# Reading the interface of a minibinder for acyl-CoA-binding protein

The starting design is a helical minibinder of 68 residues that lays its second helix against its target, an acyl-CoA-binding protein from flowering plants (Mesangiospermae). All structures and binding changes here are computed predictions, not experimental observations.

Target sequence: MGLKEEFEEHAEKVKTLPAAPSNDDMLILYGLYKQATVGPVNTSRPGMFNMREKYKWDAWKAVEGKSKEEAMGDYITKVKQLFEAAGSS

Starting design: SLEDYLSGEGVRAARAFADSFYEEASKRFGSAEAILSYLQFMLLLNDGEFSNDQVDLMFELVRERIRQ

Predicted starting complex, target first:
Amino acid sequence: MGLKEEFEEHAEKVKTLPAAPSNDDMLILYGLYKQATVGPVNTSRPGMFNMREKYKWDAWKAVEGKSKEEAMGDYITKVKQLFEAAGSS
Amino acid sequence: SLEDYLSGEGVRAARAFADSFYEEASKRFGSAEAILSYLQFMLLLNDGEFSNDQVDLMFELVRERIRQ
Repeated sequence: MGLKEEFEEHAEKVKTLPAAPSNDDMLILYGLYKQATVGPVNTSRPGMFNMREKYKWDAWKAVEGKSKEEAMGDYITKVKQLFEAAGSS
Repeated sequence: SLEDYLSGEGVRAARAFADSFYEEASKRFGSAEAILSYLQFMLLLNDGEFSNDQVDLMFELVRERIRQ
């Protein structure tokens, strides 16, 4: 199975986590997903009236230095860690 | 006021998602915090499927259902 196929598989699998991860972990997943699928941020930082969009953009900005392939690998690793944590509770 | 900015199709889609989400989440989670965190997670994973106005409406609808 190739890297992109494994990435897509984990992007679907993470939807089956038994509980929402922390806000920080949700944003880490979001940023890595955007870097993996779109690449570096390509929009201006959102203004002060919508903090949700600002947090999302900042999470994407934080990983802009990663290649798409690195972001895919890091996303897969993060999803695996979240499932391991959910199983260990 | 959020419904003032949405088309009828957009409102119907947001309501359908929120109702389906709440039906499942209310069986799985025992607190408002857990339900709302899970809604946030699902919408973040489906980023781009809904407008920000639709997302805001979904949070309003789910909060309303929690209070009933």

On binder helix 2, F41 nestles among target L17, A20, P21, M26 and L29, while L44 rests on target M26, Y30 and K56. Binder Y38 covers target A19 and A20 and hydrogen-bonds to the L17 backbone, and binder Q40, M42 and L45 add packing. Beyond this helix, D47 engages target Y30 and K56, and binder N52 hydrogen-bonds to target E53.

Each mutant is compared with its parent, the best design so far. Replacements always refer to the binder.

## 1. F59E

Does F59E make the binder stick better? No, predicted binding stays roughly where it was, and the parent is kept. On helix 3, F59 has no lasting target contact, whereas glutamate forms a salt bridge with target R52. Binder Y38 loses its backbone hydrogen bond, which may offset the gain.

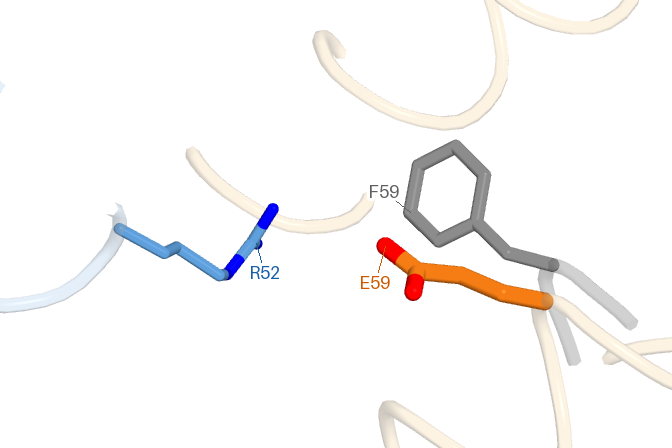
F59E beside target R52, with the old side chain gray, the new one orange and target residues blue. Here and below, any dashes link polar atoms that lie close in one sampled model; some don't hold up in repeat predictions, and the text doesn't count them.

## 2. S37R, D47W and N52H

Would the binder bind better or worse after S37R, D47W and N52H? Worse, the prediction says. On helix 2, R37 gains hydrogen bonds to target N23 and the P21 backbone. In the loop, W47 lies against target Y30, Y33 and K34 but gives up aspartate's hydrogen bond to Y30 and salt bridge with K56. On helix 3, H52 touches target E53 without the former hydrogen bond. The polar losses may outweigh the gains, though no replacement is tested alone.

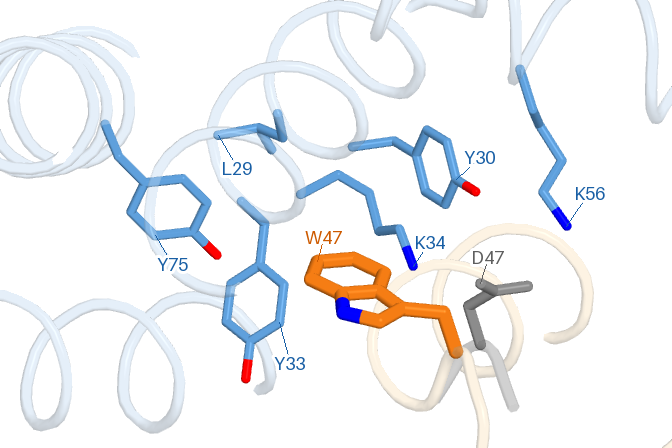
D47W among target Y30, Y33, K34 and K56.

## 3. F29Y

How should F29Y rank against the parent? Level in predicted binding, so it is not carried forward. Loop residue F29 only grazes target P18 and A19, while tyrosine hydrogen-bonds to the P18 backbone. Such a peripheral bond may do little more than replace one to water.

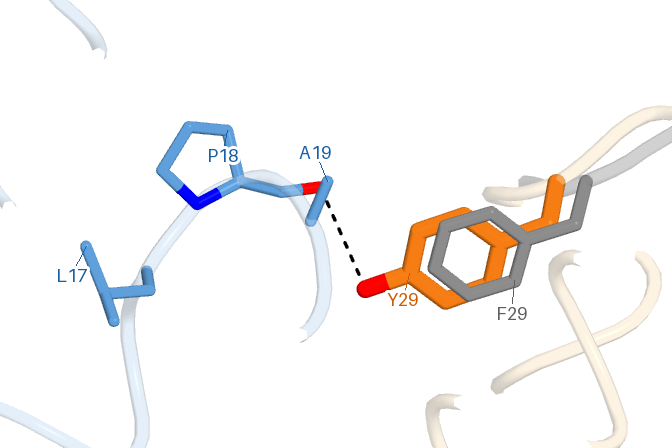
F29Y near target L17, P18 and A19.

## 4. F41V

Would F41V be preferred over the parent? No, the parent is predicted to bind far better. The mutant has no reliable placement on the target. Valine is probably too short to fill the hydrophobic patch around target L17, M26 and L29.

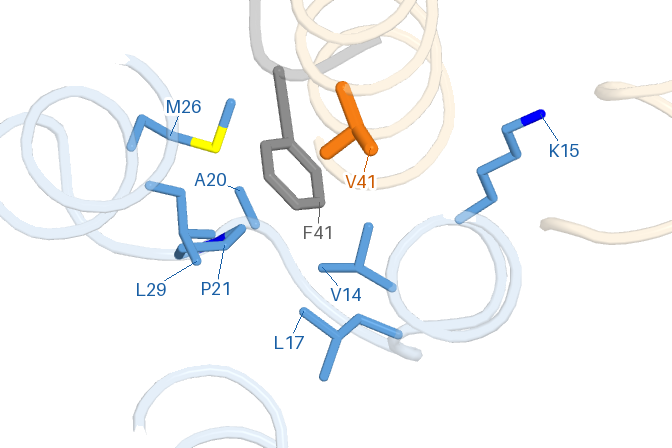
F41V with target L17, A20, P21, M26 and L29.

## 5. L44F

Does L44F tighten the binder's hold? No, computed binding gets worse. Phenylalanine keeps leucine's contacts with target M26, Y30 and K56 and adds L27. The contacts alone do not explain the decline, though the larger, flat ring may fit less comfortably.

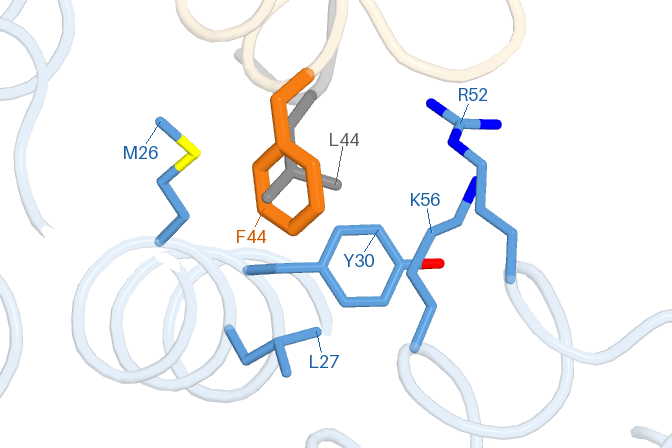
L44F beside target M26, L27, Y30 and K56.

## 6. L44A

Is binding better or worse after L44A? Far worse in the prediction, with no trustworthy bound arrangement. A methyl group presumably cannot cover target M26 and Y30 as leucine does. Together with L44F, this suggests a site suited to intermediate size.

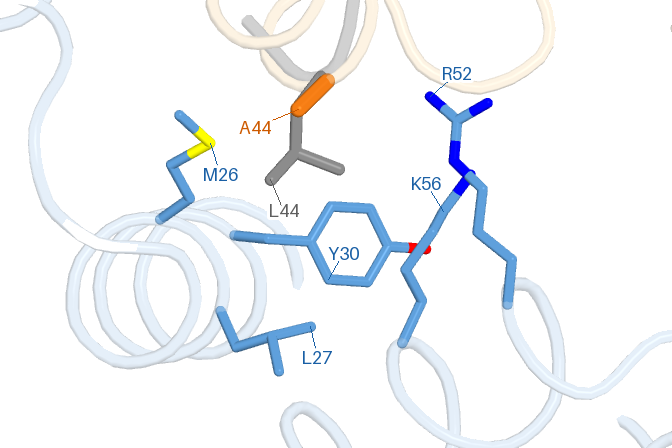
L44A beside target M26, L27, Y30 and K56.

## 7. S37F

Where does S37F rank against the parent? Below it in modelled binding. Serine merely brushes target A20 and M26, whereas phenylalanine presses against N23 and M26. The added contact does not pay, perhaps because a rigid ring is awkward at this point on helix 2.

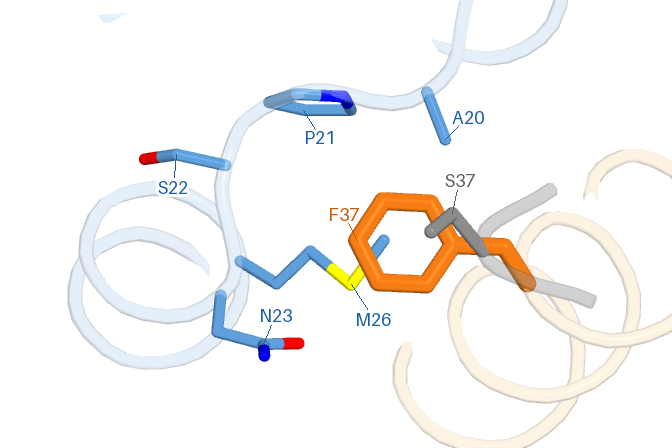
S37F near target A20, N23 and M26.

## 8. L45Y

Is L45Y preferable for engaging the target? No, the parent is expected to bind better. Leucine sits against target V14 and K15, but tyrosine instead meets Y30 and Y33 and hydrogen-bonds to Y75. Binder Y38 meanwhile loses its hold on target L17, A19 and A20, suggesting that accommodating the ring disturbs the seating of helix 2.

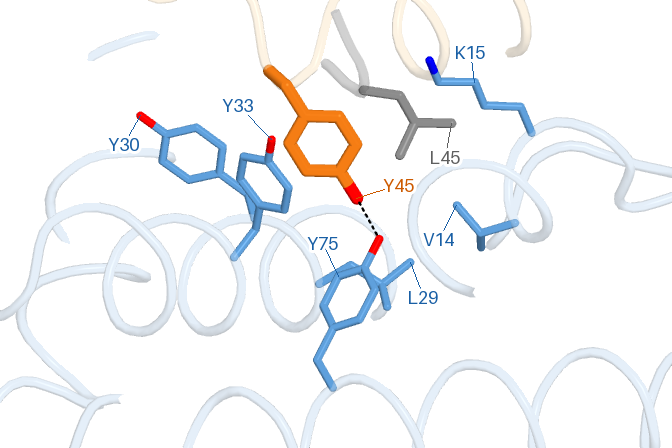
L45Y with target V14, K15, Y30, Y33 and Y75.

## 9. S37M

Does S37M help the binder stick? No, predicted binding is about the same, and the starting design remains the parent. Methionine reaches target N23 and M26, as phenylalanine does. Its flexibility may make it easier to accommodate, but it offers no advantage over serine.

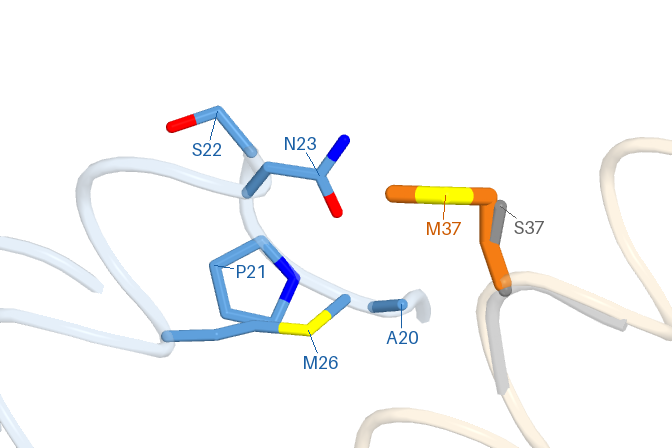
S37M near target A20, N23 and M26.

## 10. R28K

Would R28K leave binding better or worse? Better, by prediction, and this mutant becomes the parent. Both arginine and lysine carry a positive charge and only skim target L17 and P18 from helix 1. The contacts do not account for the gain.

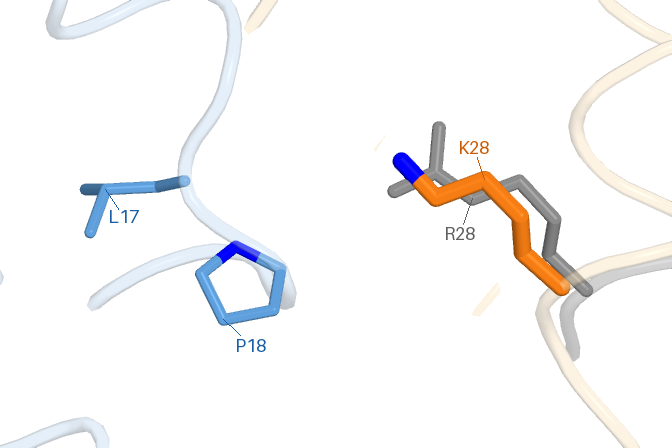
R28K beside target L17 and P18.

## 11. Y38W

How does Y38W rank against the parent? Above it in predicted binding, so W38 is carried forward with K28. In the parent, tyrosine covers target A19 and A20 and hydrogen-bonds to the K15 and L17 backbone. Tryptophan trades those bonds for packing across K15, L17, A19 and A20, and its broader ring plausibly suits this stretch. Binder K28 now hydrogen-bonds to the target L17 backbone, and binder F41 reaches target V14.

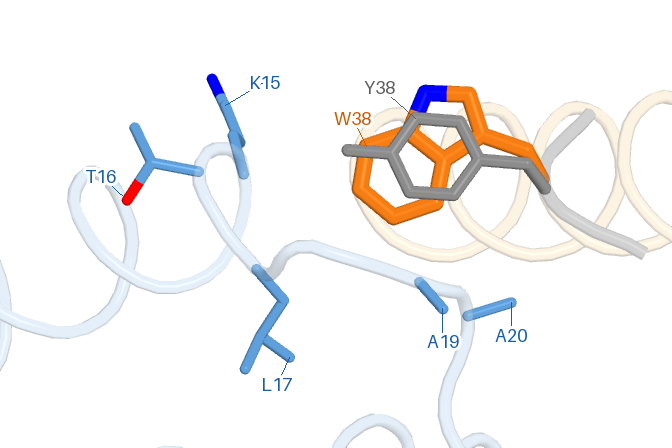
Y38W with target K15, L17, A19 and A20.

## 12. F41V

Would F41V be preferred now that W38 is present? No, the parent again binds far better in the computation. Valine retains target A20, P21 and M26 but loses V14, L17 and L29. Target M26 also gains contact with binder L45 and loses it with binder Q40. Tryptophan nearby apparently cannot make up for phenylalanine's reach.

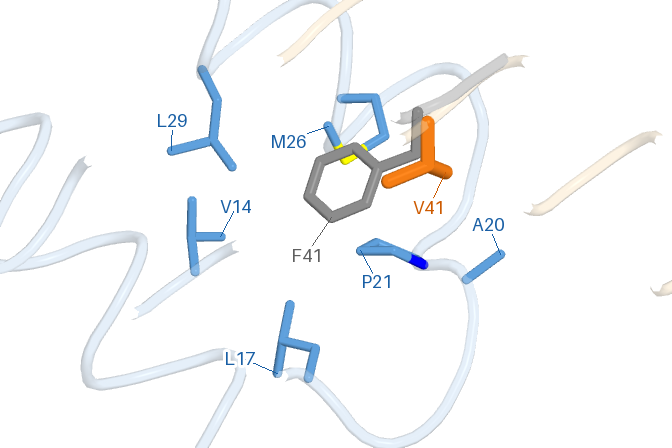
F41V among target V14, L17, A20, P21, M26 and L29.

## 13. K28R, L43I and F59E

Do K28R, L43I and F59E together make the binder stick better? Yes, predicted binding improves, and all three enter the parent. R28 hydrogen-bonds to the backbone of target K15 as well as L17. Binder position 43, on helix 2, has no persistent target contact either way, and E59 only lightly meets target R52. Binder L44 gains target L27, while binder F29 and Q40 lose packing against target A19 and M26, respectively.

Credit cannot be assigned to one replacement. In the earlier background, lysine outranks arginine at 28 and F59E is neutral, so context may matter.

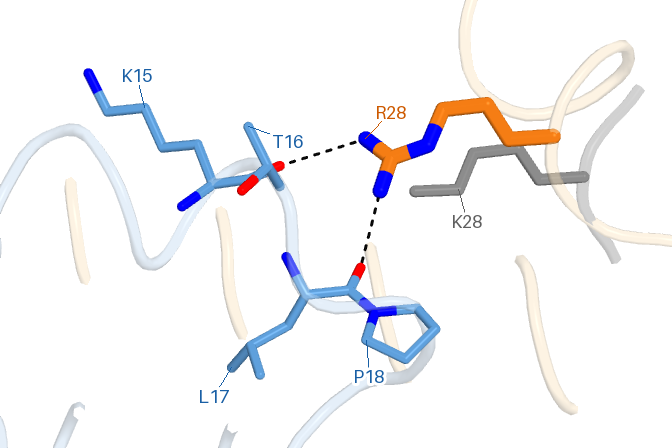
K28R near target K15, T16, L17 and P18.

## 14. W38K, D47V and N52D

Is binding better or worse with W38K, D47V and N52D? It is predicted to be far worse. K38 hydrogen-bonds to the target L17 backbone but lacks tryptophan's packing. Binder V47 touches target Y30 and Y33 without aspartate's polar bonds. Binder D52 exchanges a hydrogen bond to target R52 for a negative charge near target E53, a likely repulsion. Binder R28 also loses its backbone bonds. Any of these may contribute, and extra packing by binder F29 and F41 does not compensate.

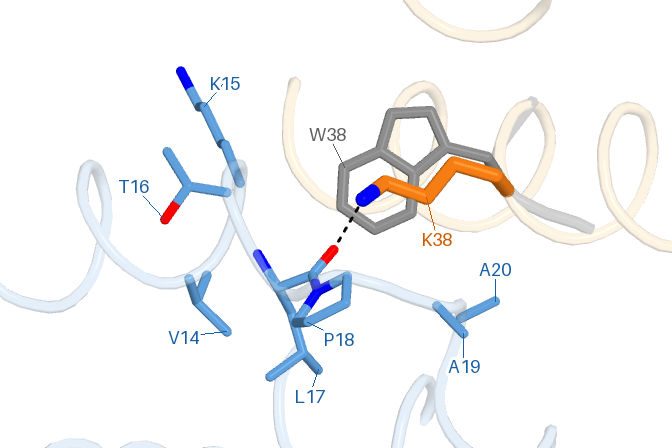
W38K with target K15, L17, A19 and A20.

## 15. S37V, W38A and F41S

Where should a mutant with S37V, W38A and F41S rank? Far below the parent in predicted binding, with no dependable bound structure. Removing both rings that cover the target around L17 is the likely cause, consistent with F41V, although the individual effects are not separated.

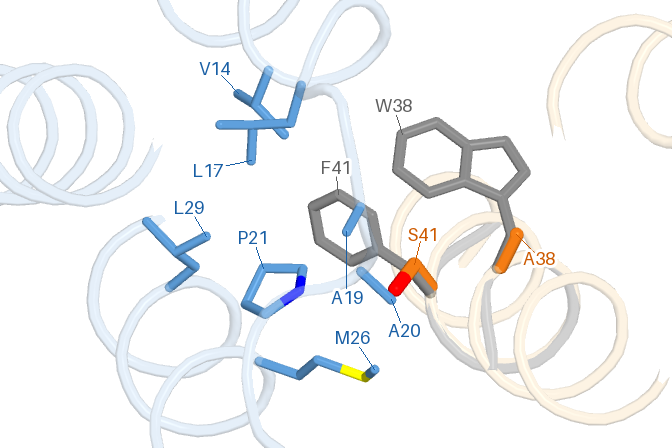
F41S and W38A laid onto the parent's pose, with target V14, L17, A19, A20, P21, M26 and L29.

## 16. F29V

Would F29V be chosen over the parent? No, the parent is expected to bind better. Valine keeps a glancing contact with target P18 but not A19, and binder D56 loses its salt bridge with target R52. The ring may help position the binder, which would also fit the tolerance of tyrosine here.

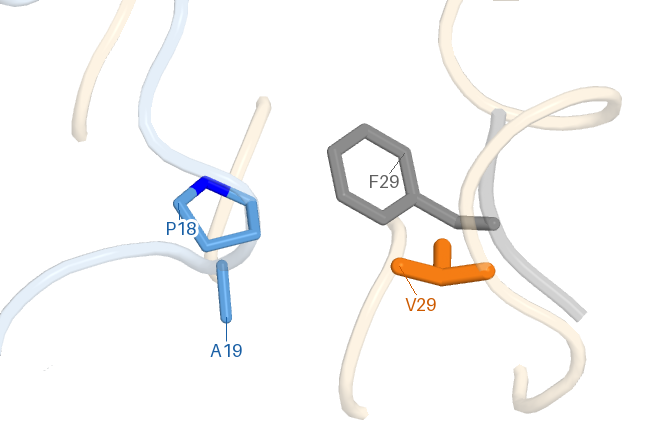
F29V beside target P18 and A19.

## 17. R28E, D47R and D56W

Do R28E, D47R and D56W strengthen the binder's hold? No, predicted binding is far worse, and the mutant's position on the target is uncertain. Judging from the parent, E28 cannot donate arginine's hydrogen bonds to the target backbone, R47 would bring positive charge near target K56, and W56 on helix 3 cannot form a salt bridge with target R52. Their separate costs are unknown.

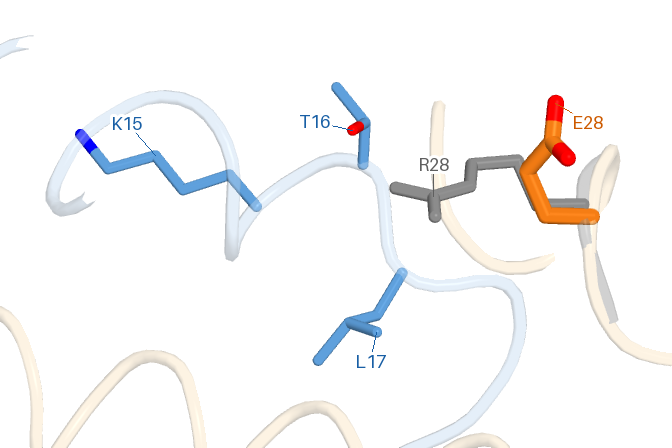
R28E laid onto the parent's pose, with target K15, T16 and L17.

## What this target wants

Mutant 13 is the best design overall, with far better predicted binding than the start. It differs by Y38W, L43I and F59E, since position 28 has returned to arginine.

Final design: SLEDYLSGEGVRAARAFADSFYEEASKRFGSAEAILSWLQFMILLNDGEFSNDQVDLMEELVRERIRQ

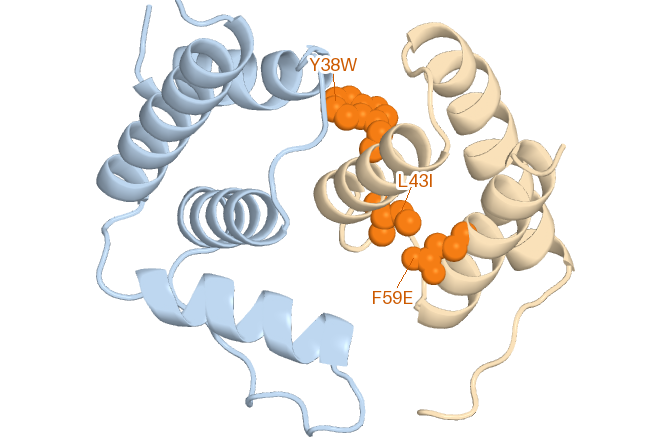
The final complex, with the target pale blue, the binder pale orange and side chains that differ from the start as orange spheres.

The predictions favor a hydrophobic face on binder helix 2: broad tryptophan at 38, phenylalanine at 41 reaching target V14, L17 and L29, and leucines at 44 and 45. Nearby, they favor an aromatic ring at binder 29, while serine suffices at 37.

Around this face, the favored design pairs binder R28 with the target K15 and L17 backbone, binder D47 with target Y30 and K56, and binder N52 and D56 with target R52. These preferences are less certain, because lysine also serves at 28 and the others are replaced only in combinations.

The predictions argue against shrinking binder 41 or 44, placing the tested aromatic rings at 37, 44 or 45, and probably bringing like charges together. An added contact alone is no assurance of better predicted binding.